Shaping a nanobody against a DUF4936 protein

Our target is a DUF4936 domain-containing protein from unclassified Burkholderiales.

Target sequence: MFIYFRLTGSRATEALQRLGAMQADLRARHPGLTARLLARTDSQDSTEPTWMEVYEHAHGLSEAFLADLRAAVQALPAGLIGPRHTESFAEFRLPTGHAT

Starting nanobody, numbered sequentially along the chain: EVQLVESGGGLVQPGGSLRLSCAASGFTSDFYDMAWFRQAPGKEREGVSGIESKGGSTYYADSVKGRFTISSDNAKNTVYLQMNSLRPEDTAVYYCARFVLEELGGLIELGGTYWGKGTLVTVSS

Every structure and every change in binding here is computed, not measured.

We begin with Phe99→Tyr in the binder's CDR3. The starting nanobody, our first parent, cannot be placed reliably on the target, so Phe99 has no known partners. Basically, the swap pushes predicted binding downward. The variant cannot be placed either, so no contacts explain the drop, and we keep phenylalanine.

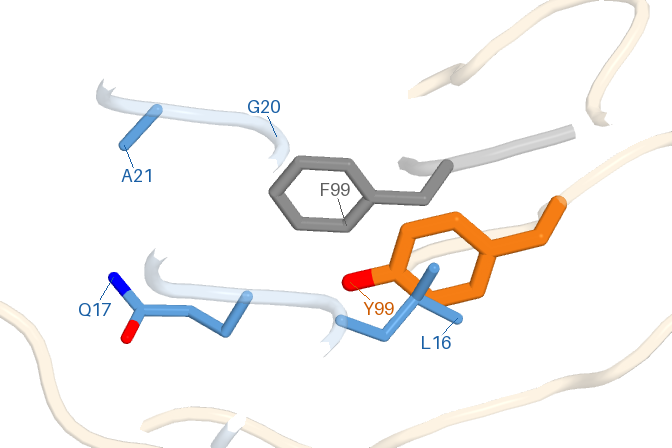
Phe99→Tyr near target Leu16 and Gln17, with the old side chain gray, the new one orange and target residues blue. Here and below, any dashes link polar atoms that lie close in one sampled model; the text follows the consensus of the predictions, so the two can differ.

Next is Asp33→Tyr/Tyr59→Arg, in CDR1 and CDR2, again with no dependable contacts beforehand. The predictions suggest that this pair may render the binder far more potent, and it becomes the parent. A definite pose emerges. Tyr33 hydrogen-bonds to Thr13 on the target's helix and rests against Thr13 and Leu16, while Arg59 lies on target Ala12 and bonds to the backbone of Gly9 and Gln44. A ring covering the helix and a long donor reaching backbone oxygens both make sense, but we cannot divide the credit.

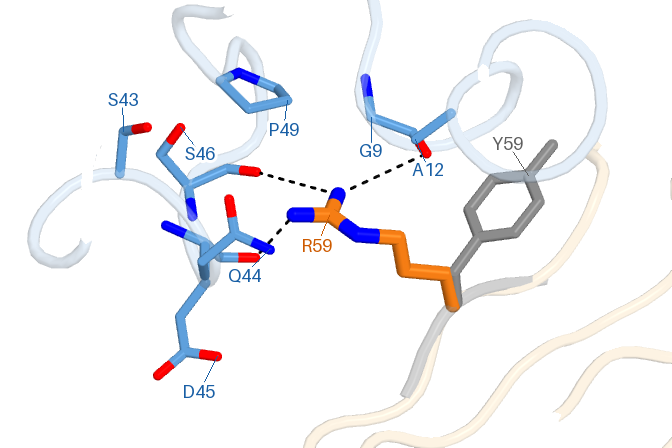
Tyr59→Arg near target Gly9, Ala12 and Gln44, with the old binder laid onto the new pose.

Now we try Leu104→Arg/Leu107→Trp in CDR3. Leu104 only grazes Arg36 and Leu38 on a target strand; Leu107 leans on Leu38 and Arg40, its backbone bonding to Thr41. All told, this variant is predicted to bind more strongly, and both swaps carry forward. Trp107 spreads across target Leu38, Ala39, Arg40 and Met52. That broad coverage is the likelier benefit, since Arg104 sits near the like charge of target Arg36.

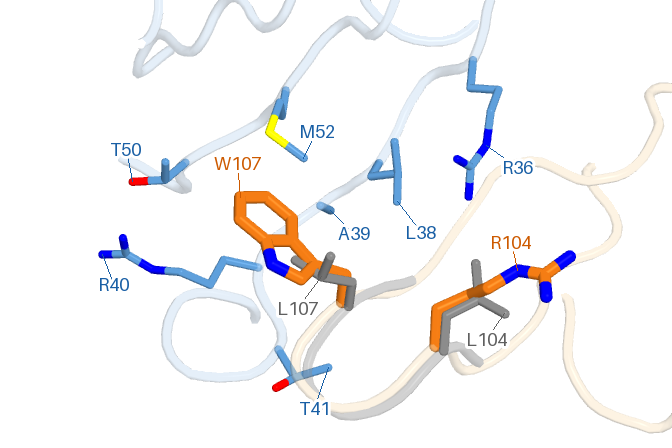
Leu104→Arg/Leu107→Trp with target Arg36, Leu38, Arg40 and Met52.

Take Phe99→Trp/Leu110→Pro, also in CDR3. Phe99 rests on target Leu16 and Gln17, while Leu110 touches Leu16 and Leu37 and pairs its backbone with Leu37. Engineered into the parent, these swaps greatly loosen modelled binding. The pose becomes unreliable. Proline has no backbone NH for strand pairing, and tryptophan may crowd the helix; either could be responsible.

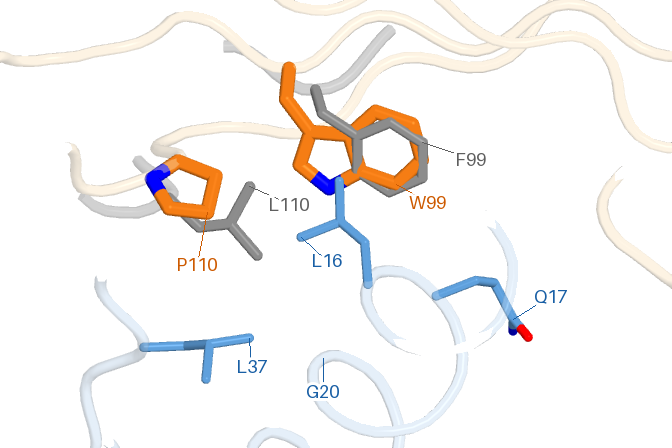
Phe99→Trp/Leu110→Pro with target Leu16, Gln17 and Leu37.

We return to Phe99→Tyr, this time with the ring seated against target Leu16 and Gln17. If it is introduced here, binding is expected to weaken sharply. Again no dependable pose remains. Only a hydroxyl has been added, so perhaps this spot has no room or bonding partner for it.

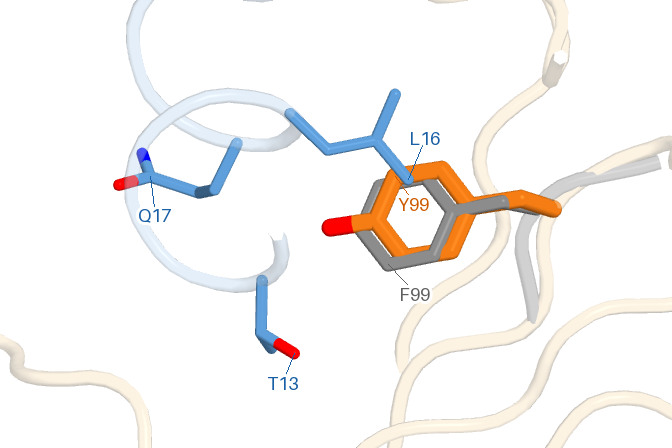
Phe99→Tyr near target Thr13, Leu16 and Gln17, with the variant laid onto the parent's pose.

Consider Trp107→Leu/Ile108→Leu. Trp107 covers the target's Leu38-to-Arg40 stretch and Met52, while its CDR3 neighbor Ile108 pairs backbones with Ala39 and touches Thr41. Predicted binding after these swaps is much weaker. Leu107 no longer reaches Ala39 or Met52, which plausibly costs something. Leu108 keeps the backbone bond and packs against Ala39 and Thr41, so its contacts show no obvious fault.

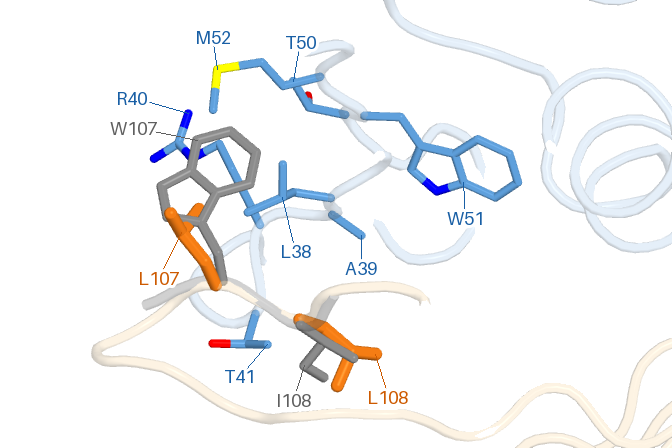
Trp107→Leu/Ile108→Leu with target Leu38, Ala39, Thr41 and Met52.

Here is Trp107→Leu alone, at that same patch of target strands. Basically, it pushes computed binding downward. Leucine holds only Leu38 and Arg40, and although binder Arg59 gains bonds to the target backbone, they do not compensate. This supports the value of the large ring. The drop is also milder than with the pair, hinting that Leu108 added its own cost, perhaps because isoleucine's branching better suits a strand.

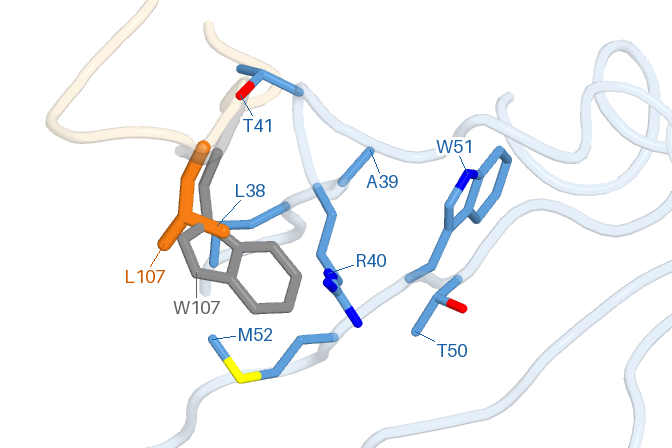
Trp107→Leu with target Leu38, Ala39, Arg40 and Met52.

The next design is Phe99→Gly/Leu110→Phe, changing two residues that share target Leu16. By prediction, it may render the binder far less potent than the parent. Phe110 keeps its contacts and adds target Leu38, Ala39 and Trp51, but Gly99 makes no lasting contact, and binder Tyr33 stops packing on Thr13. Uncovering the helix may outweigh the added reach, though Phe110 could itself fit poorly.

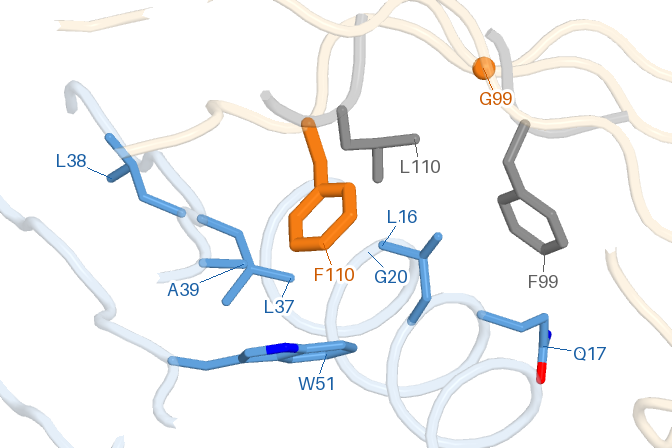
Phe99→Gly/Leu110→Phe with target Leu16, Gln17, Leu37 and Trp51.

We move to Tyr33→Thr/Ile108→Phe. Tyr33 holds target Thr13 and Leu16, and Ile108 meets Ala39 and Thr41. All told, the variant binds much more weakly in the model. Thr33 merely brushes Leu16 and loses the bond to Thr13, while Phe108 keeps isoleucine's contacts. That points toward the missing tyrosine without isolating it.

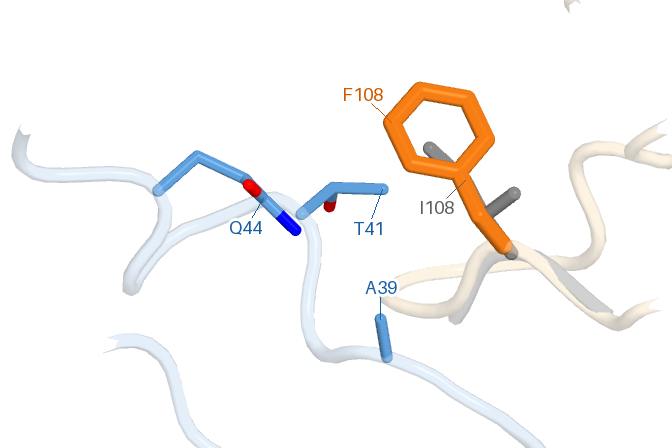
Ile108→Phe with target Ala39, Thr41 and Gln44.

Then comes Arg59→Thr/Trp107→Ala. In this parent, Arg59 only skims target Gly9, Ala12 and Thr13, while Trp107 spans its usual patch. Engineered into the parent, the pair loosens predicted binding. Thr59 just grazes Thr13, and Ala107 keeps Leu38 and makes a backbone bond to Thr41. Lost coverage at 107 could suffice to explain this, so we learn little about 59.

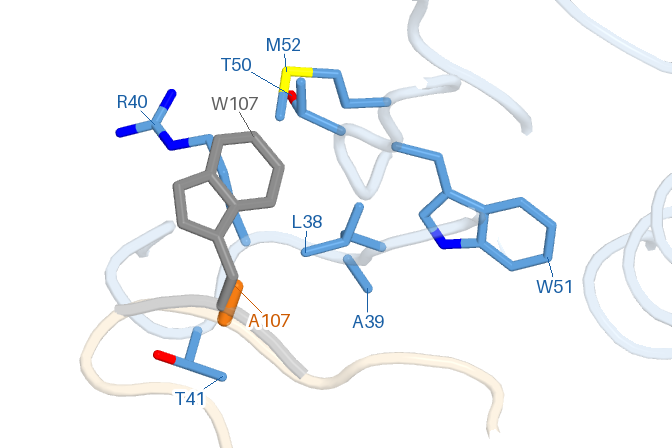
Trp107→Ala with target Leu38, Arg40, Thr41 and Met52.

What about Phe99→Gln, where the ring meets target Leu16 and Gln17? If this swap is introduced, modelled binding weakens greatly. Glutamine still touches Leu16 but loses Gln17. A flexible polar chain is probably a poor substitute for a flat, nonpolar face against the helix.

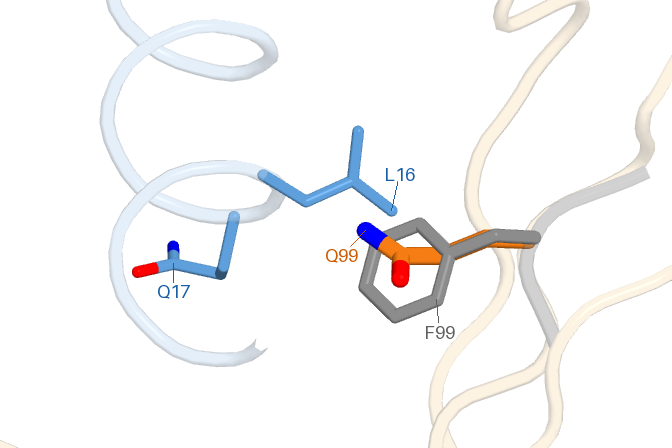
Phe99→Gln with target Leu16 and Gln17.

Now Leu110→Asn, at the residue bridging the target's helix at Leu16 and its strand at Leu37. Computed binding after this swap is far weaker. The backbone bond to Leu37 survives, but packing against both leucines disappears, and binder Phe99 loses Gln17. Strand pairing alone seems insufficient; the hydrophobic side chain matters too.

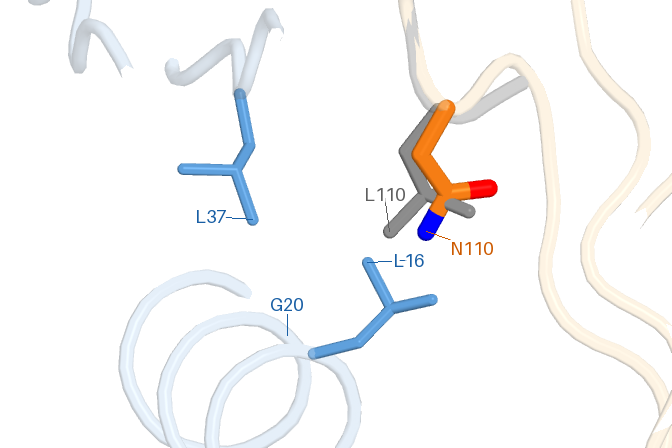
Leu110→Asn with target Leu16, Gly20 and Leu37.

With Trp107→Val, we revisit the ring lying over target Leu38, Ala39, Arg40 and Met52. Basically, predicted binding goes down. Valine reaches only Leu38, and binder Tyr33 slips off Leu16. Being hydrophobic is apparently not enough without the size to span the patch.

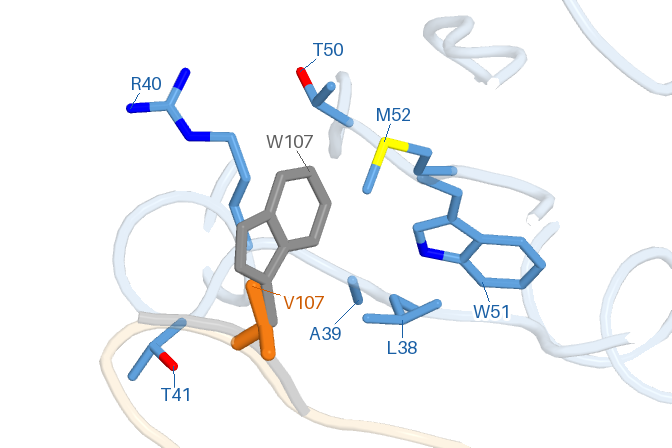
Trp107→Val with target Leu38, Arg40 and Met52.

Trp107→Gly replaces that same ring with no side chain. The model suggests this may render the binder less potent. Gly107 hardly meets target Ala39 and Thr41, and binder Gly106 loses its backbone pairing with Thr41. New bonds from binder Arg59 and Asp62 to target Ser46 and Ser10 may cushion the loss, but do not cancel it.

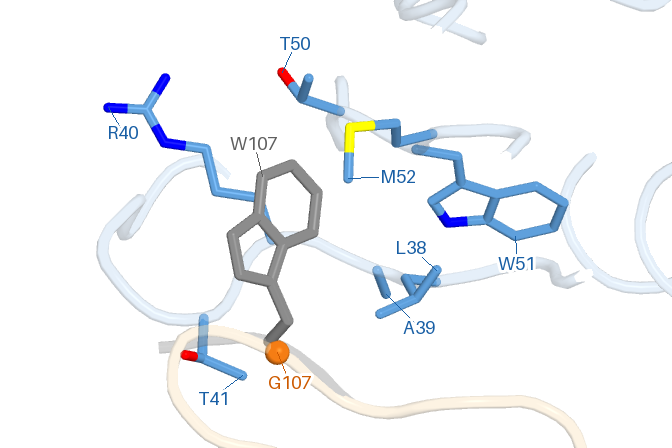
Trp107→Gly with target Leu38, Ala39, Thr41 and Met52.

We turn to Gly111→Leu, at a CDR3 position with no lasting target contact. All told, the variant is predicted to bind more strongly, and it becomes the parent. Leu111 makes no lasting contact either. Elsewhere, binder Glu103 and the Trp107 backbone bond to target Thr41, Ile108 leaves Thr41, and Arg104 is no longer close to target Arg36. Replacing a flexible glycine may settle the loop into a better shape.

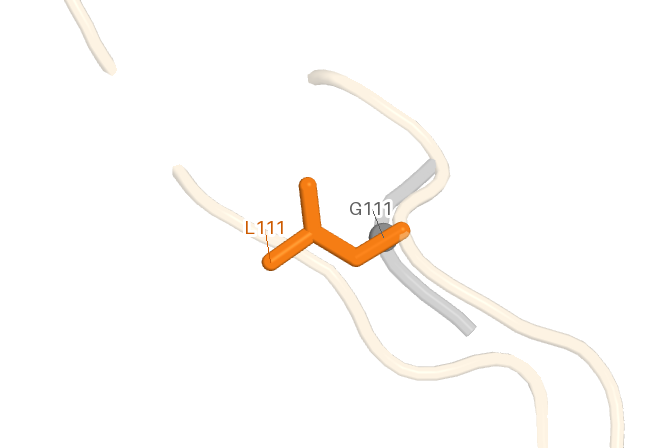
Gly111→Leu, with no target residue close enough to draw.

Next is Ile108→Val, where isoleucine now pairs with target Ala39 and touches Gln44. Engineered into the parent, it roughly preserves predicted binding, and we keep isoleucine. Valine retains the backbone pairing but loses Gln44. The newly gained Thr41 bonds go too, and Arg104 returns toward Arg36, so those details may matter little. Valine shares isoleucine's branching next to the backbone, which fits our guess about strand preference.

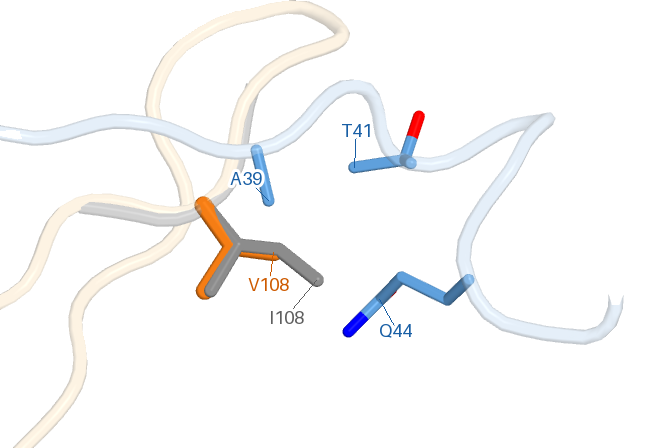
Ile108→Val with target Ala39, Thr41 and Gln44.

Consider Thr113→Asp, another CDR3 position without a steady target partner. If it is introduced, binding is expected to improve, and we carry it forward. Asp113 also stays clear of the target. Binder Glu52 and Ser57 gain bonds to the target's loop at Gln44 and Asp45, and the backbone of binder Arg45 bonds to target Arg18, while Glu103 loses its Thr41 bond. The effect looks indirect, and the contacts do not reveal its cause.

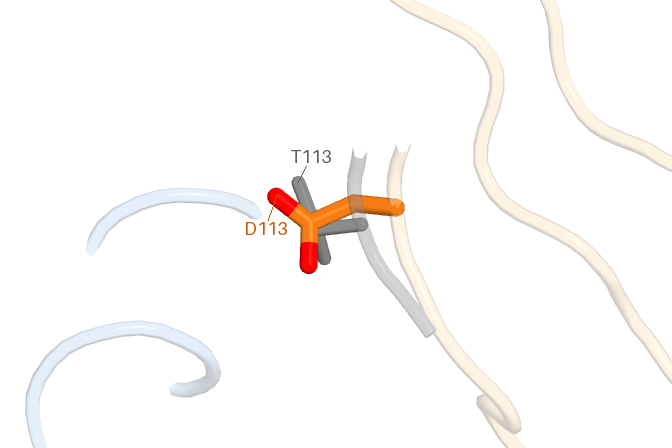
Thr113→Asp, with no target residue close enough to draw.

Now take Glu52→Arg/Trp107→Leu. Glu52, in CDR2, bonds to target Gln44, and Trp107 reaches Tyr4 as well as its usual patch. Predicted binding after these swaps is about the same, so the parent stays. Arg52 forms a salt bridge with target Asp45, while Leu107 packs only against Leu38 and Arg40, with a backbone bond to Thr41. Since leucine was costly earlier, the salt bridge may be compensating, though Arg52 is never tested alone.

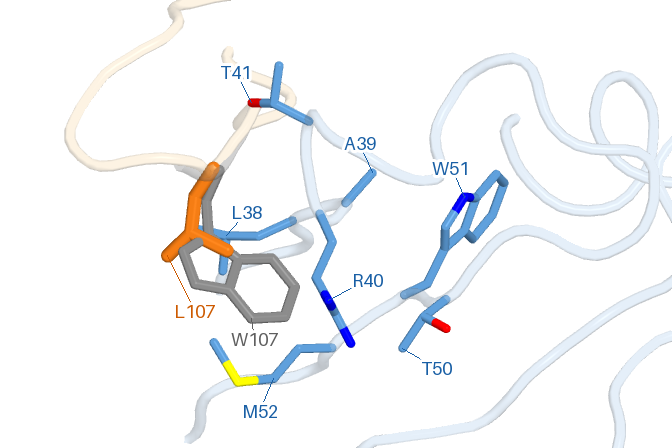
Trp107→Leu with target Leu38, Ala39, Arg40 and Met52.

The best design overall carries Asp33→Tyr/Tyr59→Arg/Leu104→Arg/Leu107→Trp/Gly111→Leu/Thr113→Asp. It has a confidently modelled interface and is predicted to bind far better than the start.

Its sequence is: EVQLVESGGGLVQPGGSLRLSCAASGFTSDFYYMAWFRQAPGKEREGVSGIESKGGSTRYADSVKGRFTISSDNAKNTVYLQMNSLRPEDTAVYYCARFVLEERGGWIELLGDYWGKGTLVTVSS

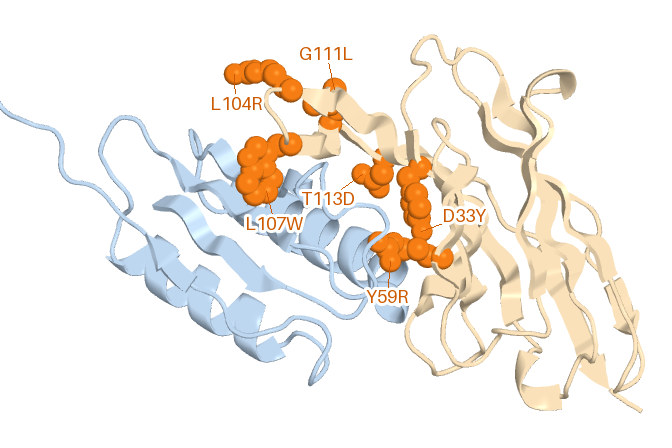
The final complex, with the target pale blue, the binder pale orange and side chains that differ from the start as orange spheres.

So what does this target want? On its helix, the predictions favor close, largely nonpolar cover: binder Tyr33 over Thr13 and Leu16, Phe99 against Leu16 and Gln17, and Leu110 between Leu16 and Leu37. Along its strand, they favor backbone pairing from binder positions 106, 108 and 110, isoleucine or valine at 108, and a broad tryptophan at 107 reaching Met52.

Around that core, the favored design places polar partners. Binder Arg59, Glu52 and Ser57 engage the target's Gln44-to-Ser46 loop, and binder Glu44 and Glu109 form salt bridges with target Arg18 and Arg36, though none is tested alone. The predictions also favor Leu111 and Asp113, which apparently act without touching the target.

They argue against tyrosine or glutamine at 99, asparagine at 110, and shrinking 107 without compensation. Proline at 110 and a small residue at 33 look risky too, on evidence from paired swaps. And Arg104, beside the target's Arg36, may simply be a passenger: surviving into the best design does not show that a swap helps.